Engineer: How does an antibody grip a helical surface where small hydrophobic side chains lie among arginines and glutamates? The target is an Hpt domain-containing protein from Tranquillimonas rosea: MNRASSQAQFDGQVSAIRDQFLAGLPDRILEMEALCVALRRAPDRGRIDQLGMHLHKIAGIAGSLGYARLGETARRADATVSQAPAEASAAALWHEIEAQVEQCLDDMEDALDALDRSA

The starting antibody Fv is: VH: QVQLQQWGAGLLKPSETLSLTCGVYGESLSAAIWSWVRQPPGKRLEWIGEIFNQRITNYHPSLKSRVTISLDMSKNQFSLNLTSVTAADTAVYFCARTGIGPYSPFSPWGQGTLVTVSS VL: DIQMTQSPSFVSASVGDRVTITCRASQGIGDRLAWYQQKPGKAPKLVIYAASNLQSGVPSRFSGSGSGTEFTLTISSLQPEDFATYYCQHDYDRLSFGQGTKLEIK

Here is the predicted structure of the unmutated complex.
């Protein structure tokens, strides 16, 4: 009987994916923070779309790894960016998502802080 | 206390390239956003552009095709290049600092450099 | 692009007067507005940021107010060192400056 062995293998795969996600968070935070600095000074659609790619990747996995608020906040901001028409004002779009992006950054910092305490 | 001192050639002919340098004292270039602002004689201040870290730039759209702002981390200096100058580029040019937060106006400023484009 | 329009273009006033300068944005900018003081031959000097926050080292006779599209800078009792040109500046969408208000001694 291999149900316990199959569960251990599944748990190991999820743990490895979570470890990879967390290992990438410092660089993701740095890149997203730099985009936010630039967007506060001069909103532009290209940098909003770059943020959208980060948000999309977070939304695709964070919830399944136990980061429910991070995943949901990222999903909403990603939807706002991806559904915006090409002619939408970059300034209006940025100011619409800014708080959600800041929440994602806070939640990613919290995830890293929790990792440090468990280590 | 952060201080900015600027230098460069102040008299140019049409079609030449304006080149100014700003030295930053009391703070690393990595800690803030570094900007160039100009003021034509008797006219309003006009933002030219800015650079944050070594890779993120924002330029005024009317100048974007002619402007380059660069950092020299080893000298703690940043520079402005403006190509193909005309009489309309005659102005006092200032370098200036902003912080990276959402309410980070220009403070401090360099002493200013008068650039005259003669005929 | 957001246009910043100051009024009046100049003010002639005496020491001790109360002076109010207005800045209007062509669209809403929240509270993303700063005020600068500039004297001839000098770089601008920050007075107010975020519409109403007094910069460190600036006298309390200066105050700022407003949000959205209408903003004011007030000097409650004018002093000799306050005669200068004042500029507003937004940073909502690529920053730009108002045309300035020159404050002259009467």
């Amino acid at each position: 009987m291999n149900r316990a062995s199959s569960q251990a293998q599944f748990d190991g795969q999820v743990s490895a994916i979570r470890d990879q996600f967390l290992a990438g968070l410092p660089d993701r935070i740095l890149e997203m923070e730099a985009l936010c600095v630039a967007l506060r000074r001069a909103p532009d659609r290209g940098r909003i779309d770059q943020l959208g790619m980060h948000l999309h990747k977070i939304a695709g996995i964070a919830g399944s790894l136990g980061y429910a608020r991070l995943g949901e906040t990222a999903r909403r901001a990603d939807a706002t960016v991806s559904q915006a028409p090409a002619e939408a004002s970059a300034a209006a779009l940025w100011h619409e998502i800014e708080a959600q992006v800041e929440q994602c950054l806070d939640d990613m910092e919290d995830a890293l802080d929790a990792l440090d305490r468990s280590a | 206390q952060v201080q900015l001192q600027q230098w460069g050639a102040g008299l140019l002919k049409p079609s030449e390239t304006l080149s100014l340098t700003c030295g930053v004292y009391g703070e690393s270039l990595s800690a803030a956003i570094w900007s160039w602002v100009r003021q034509p004689p008797g006219k309003r201040l006009e933002w030219i552009g800015e650079i944050f870290n070594q890779r993120i730039t924002n330029y005024h759209p009317s100048l974007k095709s002619r402007v380059t702002i660069s950092l020299d981390m080893s000298k703690n200096q940043f520079s402005l290049n403006l190509t193909s100058v005309t009489a309309a580029d005659t102005a006092v040019y200032f370098c200036a600092r902003t912080g990276i937060g959402p309410y980070s106006p220009f403070s401090p400023w360099g002493q200013g450099t008068l650039v005259t484009v003669s005929s | 692009d957001i246009q910043m329009t100051q009024s009046p273009s100049f003010v002639s006033a005496s020491v001790g007067d109360r002076v109010t300068i207005t800045c209007r944005a062509s669209q809403g900018i929240g509270d993303r507005l700063a005020w600068y003081q500039q004297k001839p031959g000098k770089a601008p000097k920050l007075v107010i940021y975020a519409a109403s926050n007094l910069q460190s080292g600036v006298p309390s006779r200066f105050s700022g107010s407003g949000s959205g599209t209408e903003f004011t800078l007030t000097i409650s009792s004018l002093q000799p060192e306050d005669f200068a040109t004042y500029y507003c500046q937004h940073d909502y969408d690529r920053l730009s400056f108002g045309q300035g208000t020159k404050l002259e001694i009467k």

Analyst: It must cover the nonpolar patch without stranding the charges. All structures and outcomes here are computed, not measured. Numbering runs sequentially along each chain; binder residues are marked heavy or light, and unmarked ones belong to the target.

Engineer: The first candidate has leucine in place of heavy Phe52, lysine in place of heavy Pro102 and threonine in place of heavy Ser104. Keep or drop?

Analyst: Keep it; predicted binding improves. In CDR-H2, heavy Leu52 adds Ala34 to phenylalanine's Val37 contact. In CDR-H3, heavy Thr104 hydrogen-bonds to Arg41, as serine's backbone did, and also meets Val37. Heavy Lys102 only grazes Arg40, where proline packed. Better hydrophobic coverage may help, but the pose shifts, so no single mutation earns the credit.

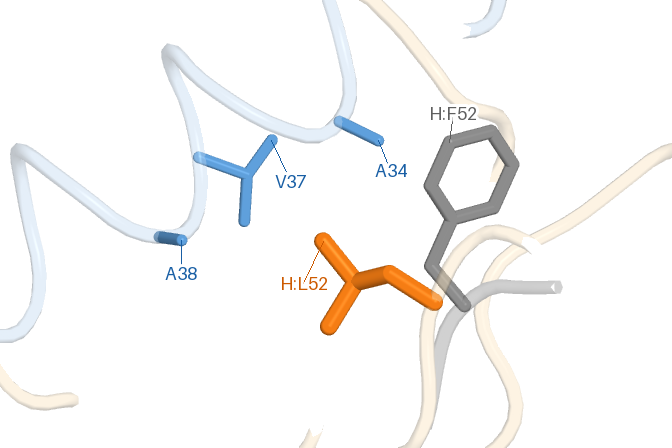
Leucine in place of heavy Phe52 near Ala34, Val37 and Ala38, with the old side chain gray, the new orange and the target blue. Throughout, dashed lines are the polar contacts of just the one model drawn; the description keeps to bonds found in a majority of the models.

Engineer: Building on that, phenylalanine in place of heavy Asn58 and leucine in place of light Arg94: stronger or weaker?

Analyst: Stronger, by prediction, so both carry forward. Heavy Phe58 gives up asparagine's hydrogen bond to Arg47, keeps Ala38 and Arg41, and adds Ala42. In CDR-L3, light Leu94 packs against Arg41, which arginine only brushed. Both plausibly suit that target arginine's nonpolar stem.

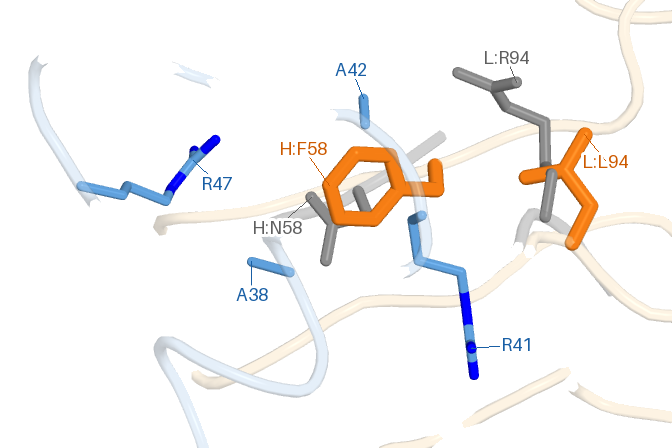
Phenylalanine at heavy 58 and leucine at light 94, with Ala38, Arg41, Ala42 and Arg47.

Engineer: Take tryptophan in place of heavy Glu50, tyrosine in place of heavy Thr104, glutamine in place of light Arg32 and glutamate in place of light Leu94. More or less avid than the best design so far?

Analyst: Far less, the prediction says, with no reliable pose. Heavy Glu50's salt bridge, heavy Thr104's hydrogen bond and light Leu94's packing all involved Arg41. Disturbing them together probably outweighs removing the positive charge of light Arg32 beside Arg40.

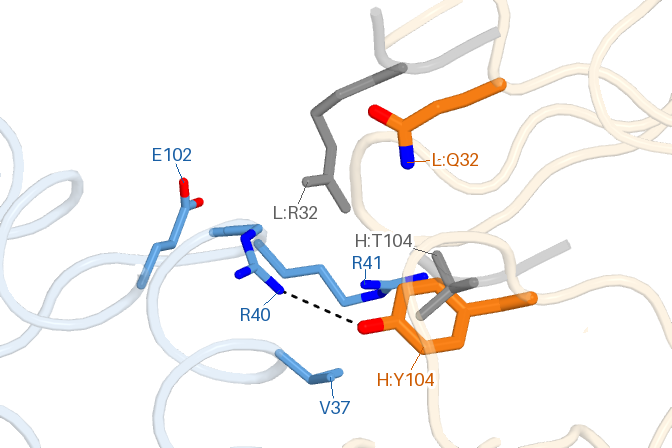
Tyrosine at heavy 104 and glutamine at light 32, with Val37, Arg40, Arg41 and Glu102.

Engineer: Would you keep tyrosine in place of light Arg32 with serine in place of light Asp93?

Analyst: Either way; predicted binding hardly shifts, so the best design so far stands. Light Tyr32, in CDR-L1, still packs on Arg40, sheds the like charge and hydrogen-bonds to Glu102. Light Ser93 preserves aspartate's backbone hydrogen bond to Arg41. The contacts don't explain why nothing is gained.

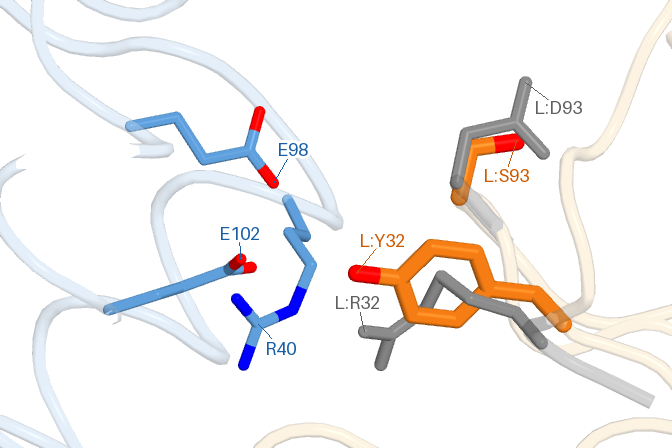
Tyrosine at light 32 and serine at light 93, with Arg40, Glu98 and Glu102.

Engineer: Tyrosine in place of heavy Phe58 and valine in place of light Leu95: stronger or weaker?

Analyst: Predicted much weaker, without a dependable pose. Both original residues pack on Arg41. The added hydroxyl may fit poorly near Ala38 and Ala42, or the shorter valine may not reach.

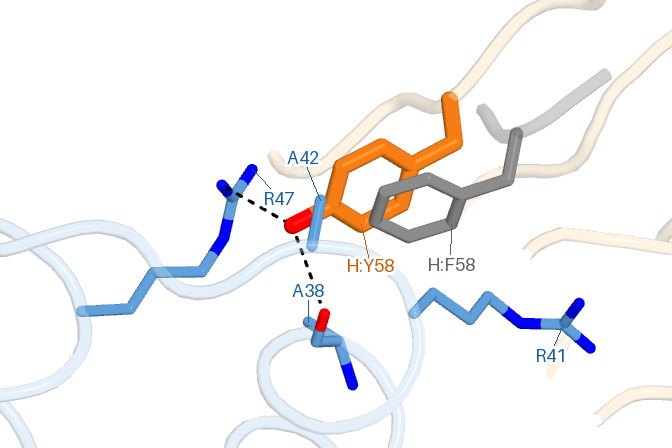
Tyrosine at heavy 58, with Ala38, Arg41, Ala42 and Arg47.

Engineer: How avid is a candidate with phenylalanine in place of heavy Leu52, and leucine in place of both heavy Ile100 and heavy Gly101?

Analyst: Far less avid in the model, which finds no convincing pose. Heavy Leu52 met Ala34, heavy Ile100 covered Leu30, Glu33 and Ala34, and heavy Gly101's backbone hydrogen-bonded to Arg40. CDR-H3 may need glycine's flexibility, though any of the three could be responsible.

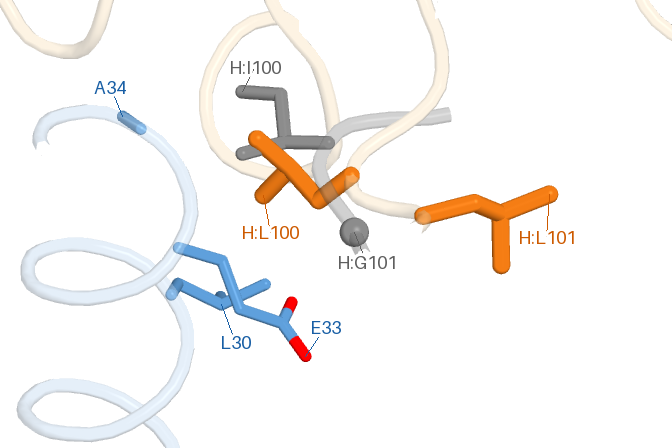
Leucines at heavy 100 and 101, with Leu30, Glu33 and Ala34.

Engineer: Keep or drop phenylalanine in place of heavy Ile100 with tyrosine in place of light Arg32?

Analyst: Drop it; predicted binding suffers badly. Heavy Phe100 touches the same residues as isoleucine, while light Tyr32 now merely skims Arg40 and Glu98. That tyrosine was tolerated earlier, which casts suspicion on the phenylalanine's shape, though its contacts don't explain the loss.

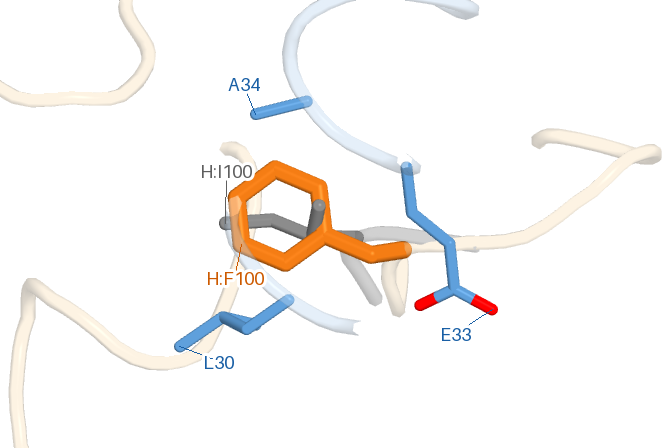
Phenylalanine at heavy 100, with Leu30, Glu33 and Ala34.

Engineer: Proline in place of heavy Ile100, alanine in place of heavy Gly101, tyrosine in place of light Arg32 and alanine in place of light Asp91: stronger or weaker?

Analyst: Much weaker, as modelled, and no pose is trustworthy. Light Asp91 had little contact with Arg41 to lose. Proline and alanine restrict the backbone, perhaps pulling CDR-H3 away from Leu30 and Arg40.

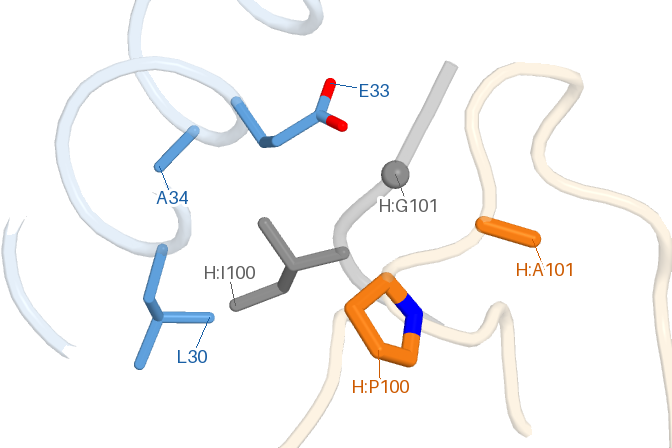
Proline at heavy 100 and alanine at heavy 101, overlaid on the earlier pose beside Leu30, Glu33 and Ala34.

Engineer: Valine in place of heavy Leu52, leucine in place of heavy Phe58 and isoleucine in place of light Leu95: more or less avid?

Analyst: About equally avid by prediction, so nothing carries forward. Heavy Val52 retains Ala34, light Ile95 retains Arg41, and heavy Leu58 holds Ala38 and Arg41 while losing Ala42. Heavy Trp47 also reaches Arg41. Apparently heavy 58 needn't be aromatic.

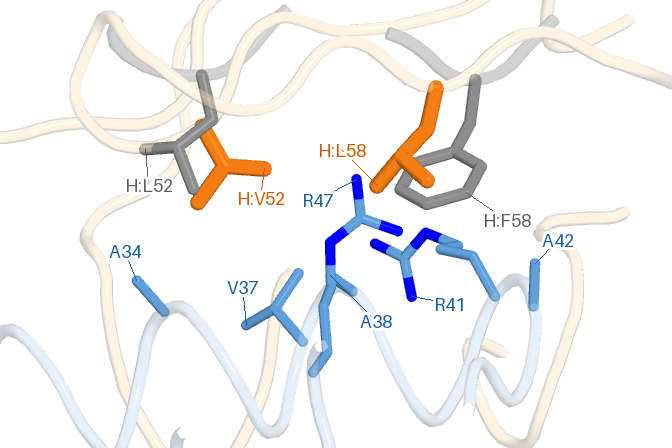
Leucine at heavy 58 and valine at heavy 52, with Ala34, Val37, Ala38 and Arg41.

Engineer: Would you keep leucine in place of heavy Ile56 with histidine in place of heavy Thr104?

Analyst: Drop it; computed binding falls sharply and the pose becomes uncertain. Heavy Ile56 rested against Arg47, and heavy Thr104 served both Val37 and Arg41. Histidine, like tyrosine earlier, may be too bulky there, but neither is tested alone.

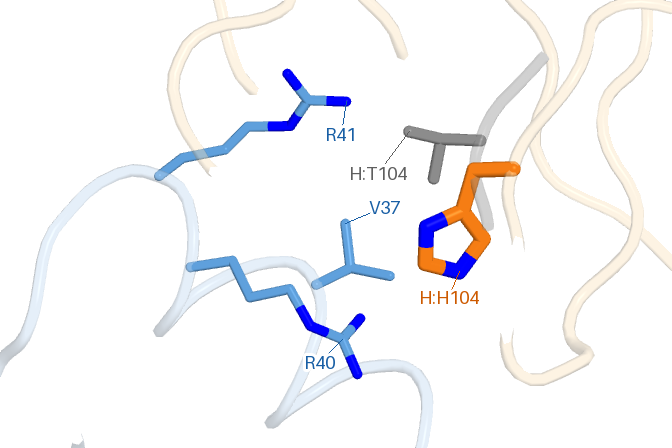
Histidine at heavy 104, with Val37, Arg40 and Arg41.

Engineer: Aspartate in place of heavy Glu50, proline in place of heavy Leu52, valine in place of heavy Ile100 and serine in place of light Asp93: stronger or weaker?

Analyst: Far weaker in prediction, with no settled pose. The serine was tolerated before. Aspartate keeps the charge but may fall short of Arg41, while proline and valine offer less to cover Ala34.

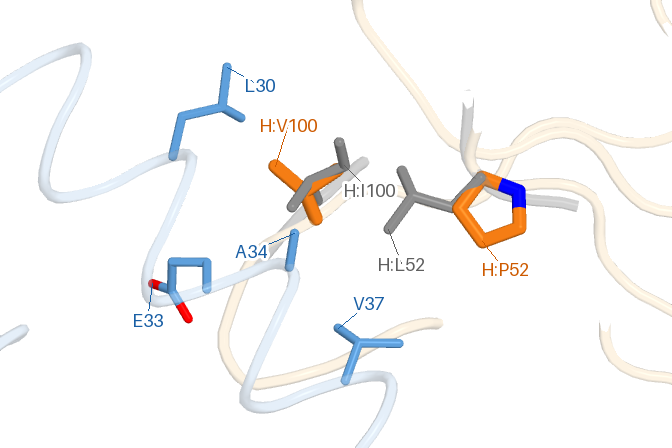
Valine at heavy 100 and proline at heavy 52, overlaid on the earlier pose beside Leu30, Glu33, Ala34 and Val37.

Engineer: Tyrosine in place of heavy Phe58 and histidine in place of heavy Gly101: more or less avid?

Analyst: Expected to be far less avid, with no credible pose. The mutations could disturb packing on Ala38 and the backbone bond to Arg40, respectively. Both positions changed in earlier large losses, so the blame stays unassigned.

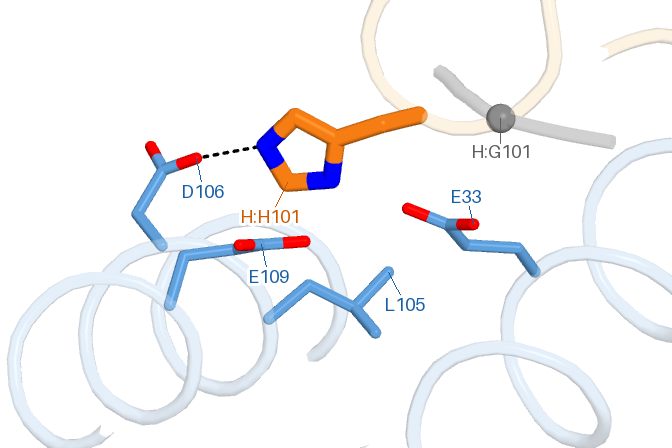
Histidine at heavy 101, with Glu33, Leu105, Asp106 and Glu109.

Engineer: Keep or drop lysine in place of heavy Ile33, threonine in place of heavy Ile100, asparagine in place of light Asp91 and leucine in place of light Tyr92?

Analyst: Drop it; predicted binding is far poorer, with no firm pose. The original light residues only grazed Arg41 and Arg40. The isoleucines covered Val37 and the Leu30 patch, where charged or polar replacements probably bury badly.

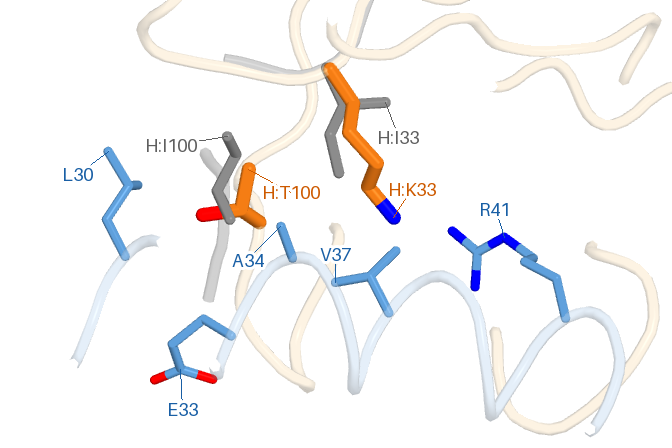
Threonine at heavy 100 and lysine at heavy 33, overlaid on the earlier pose beside Leu30, Ala34, Val37 and Arg41.

Engineer: Isoleucine in place of heavy Ala31, serine in place of heavy Ala32, leucine in place of heavy Asn53 and serine in place of light Asp93: stronger or weaker?

Analyst: Stronger, the prediction says, so all carry forward. None of these heavy positions had steady contact before. Now heavy Leu53 packs on Ala34 and heavy Ile31, in CDR-H1, brushes Leu30, while heavy Ser32 stays clear. Light Ser93 keeps the backbone bond to Arg41. Wider hydrophobic coverage is the likely benefit.

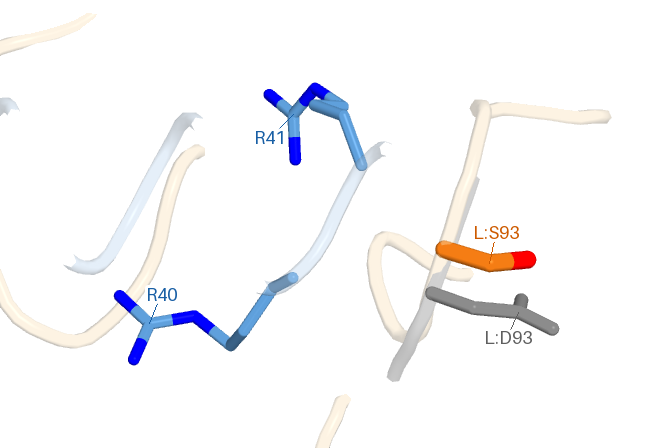
Serine at light 93, with Arg40 and Arg41.

Engineer: Which design comes out best?

Analyst: That last candidate, predicted to bind far better than the start, with a confidently modelled interface: VH: QVQLQQWGAGLLKPSETLSLTCGVYGESLSISIWSWVRQPPGKRLEWIGEILLQRITFYHPSLKSRVTISLDMSKNQFSLNLTSVTAADTAVYFCARTGIGKYTPFSPWGQGTLVTVSS VL: DIQMTQSPSFVSASVGDRVTITCRASQGIGDRLAWYQQKPGKAPKLVIYAASNLQSGVPSRFSGSGSGTEFTLTISSLQPEDFATYYCQHDYSLLSFGQGTKLEIK

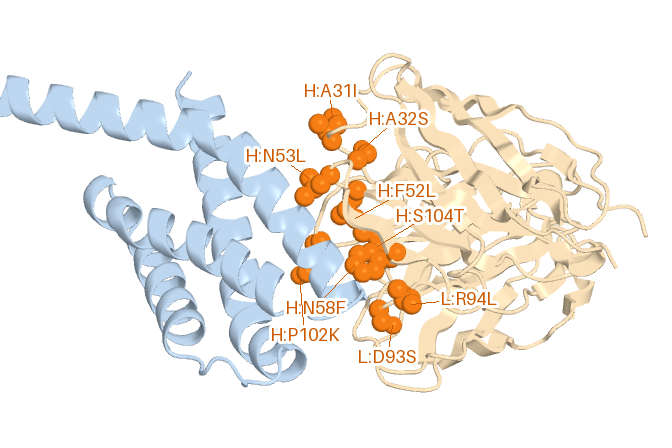
The final complex, target pale blue and binder pale orange, with side chains that differ from the start as orange spheres.

Engineer: What does this target want from a binder?

Analyst: The predictions favor surrounding Arg41 with glutamate at heavy 50, threonine at heavy 104, a backbone hydrogen bond from light 93, and nonpolar side chains at heavy 58, light 94 and light 95. They favor aliphatic residues at heavy 33, 52, 53 and 100 over Leu30, Ala34 and Val37.

They disfavor candidates that replace heavy Glu50, Ile100 or Gly101, or put tyrosine at heavy 58 or a ring at heavy 104. Those mutations always come with others, so each warning remains an inference.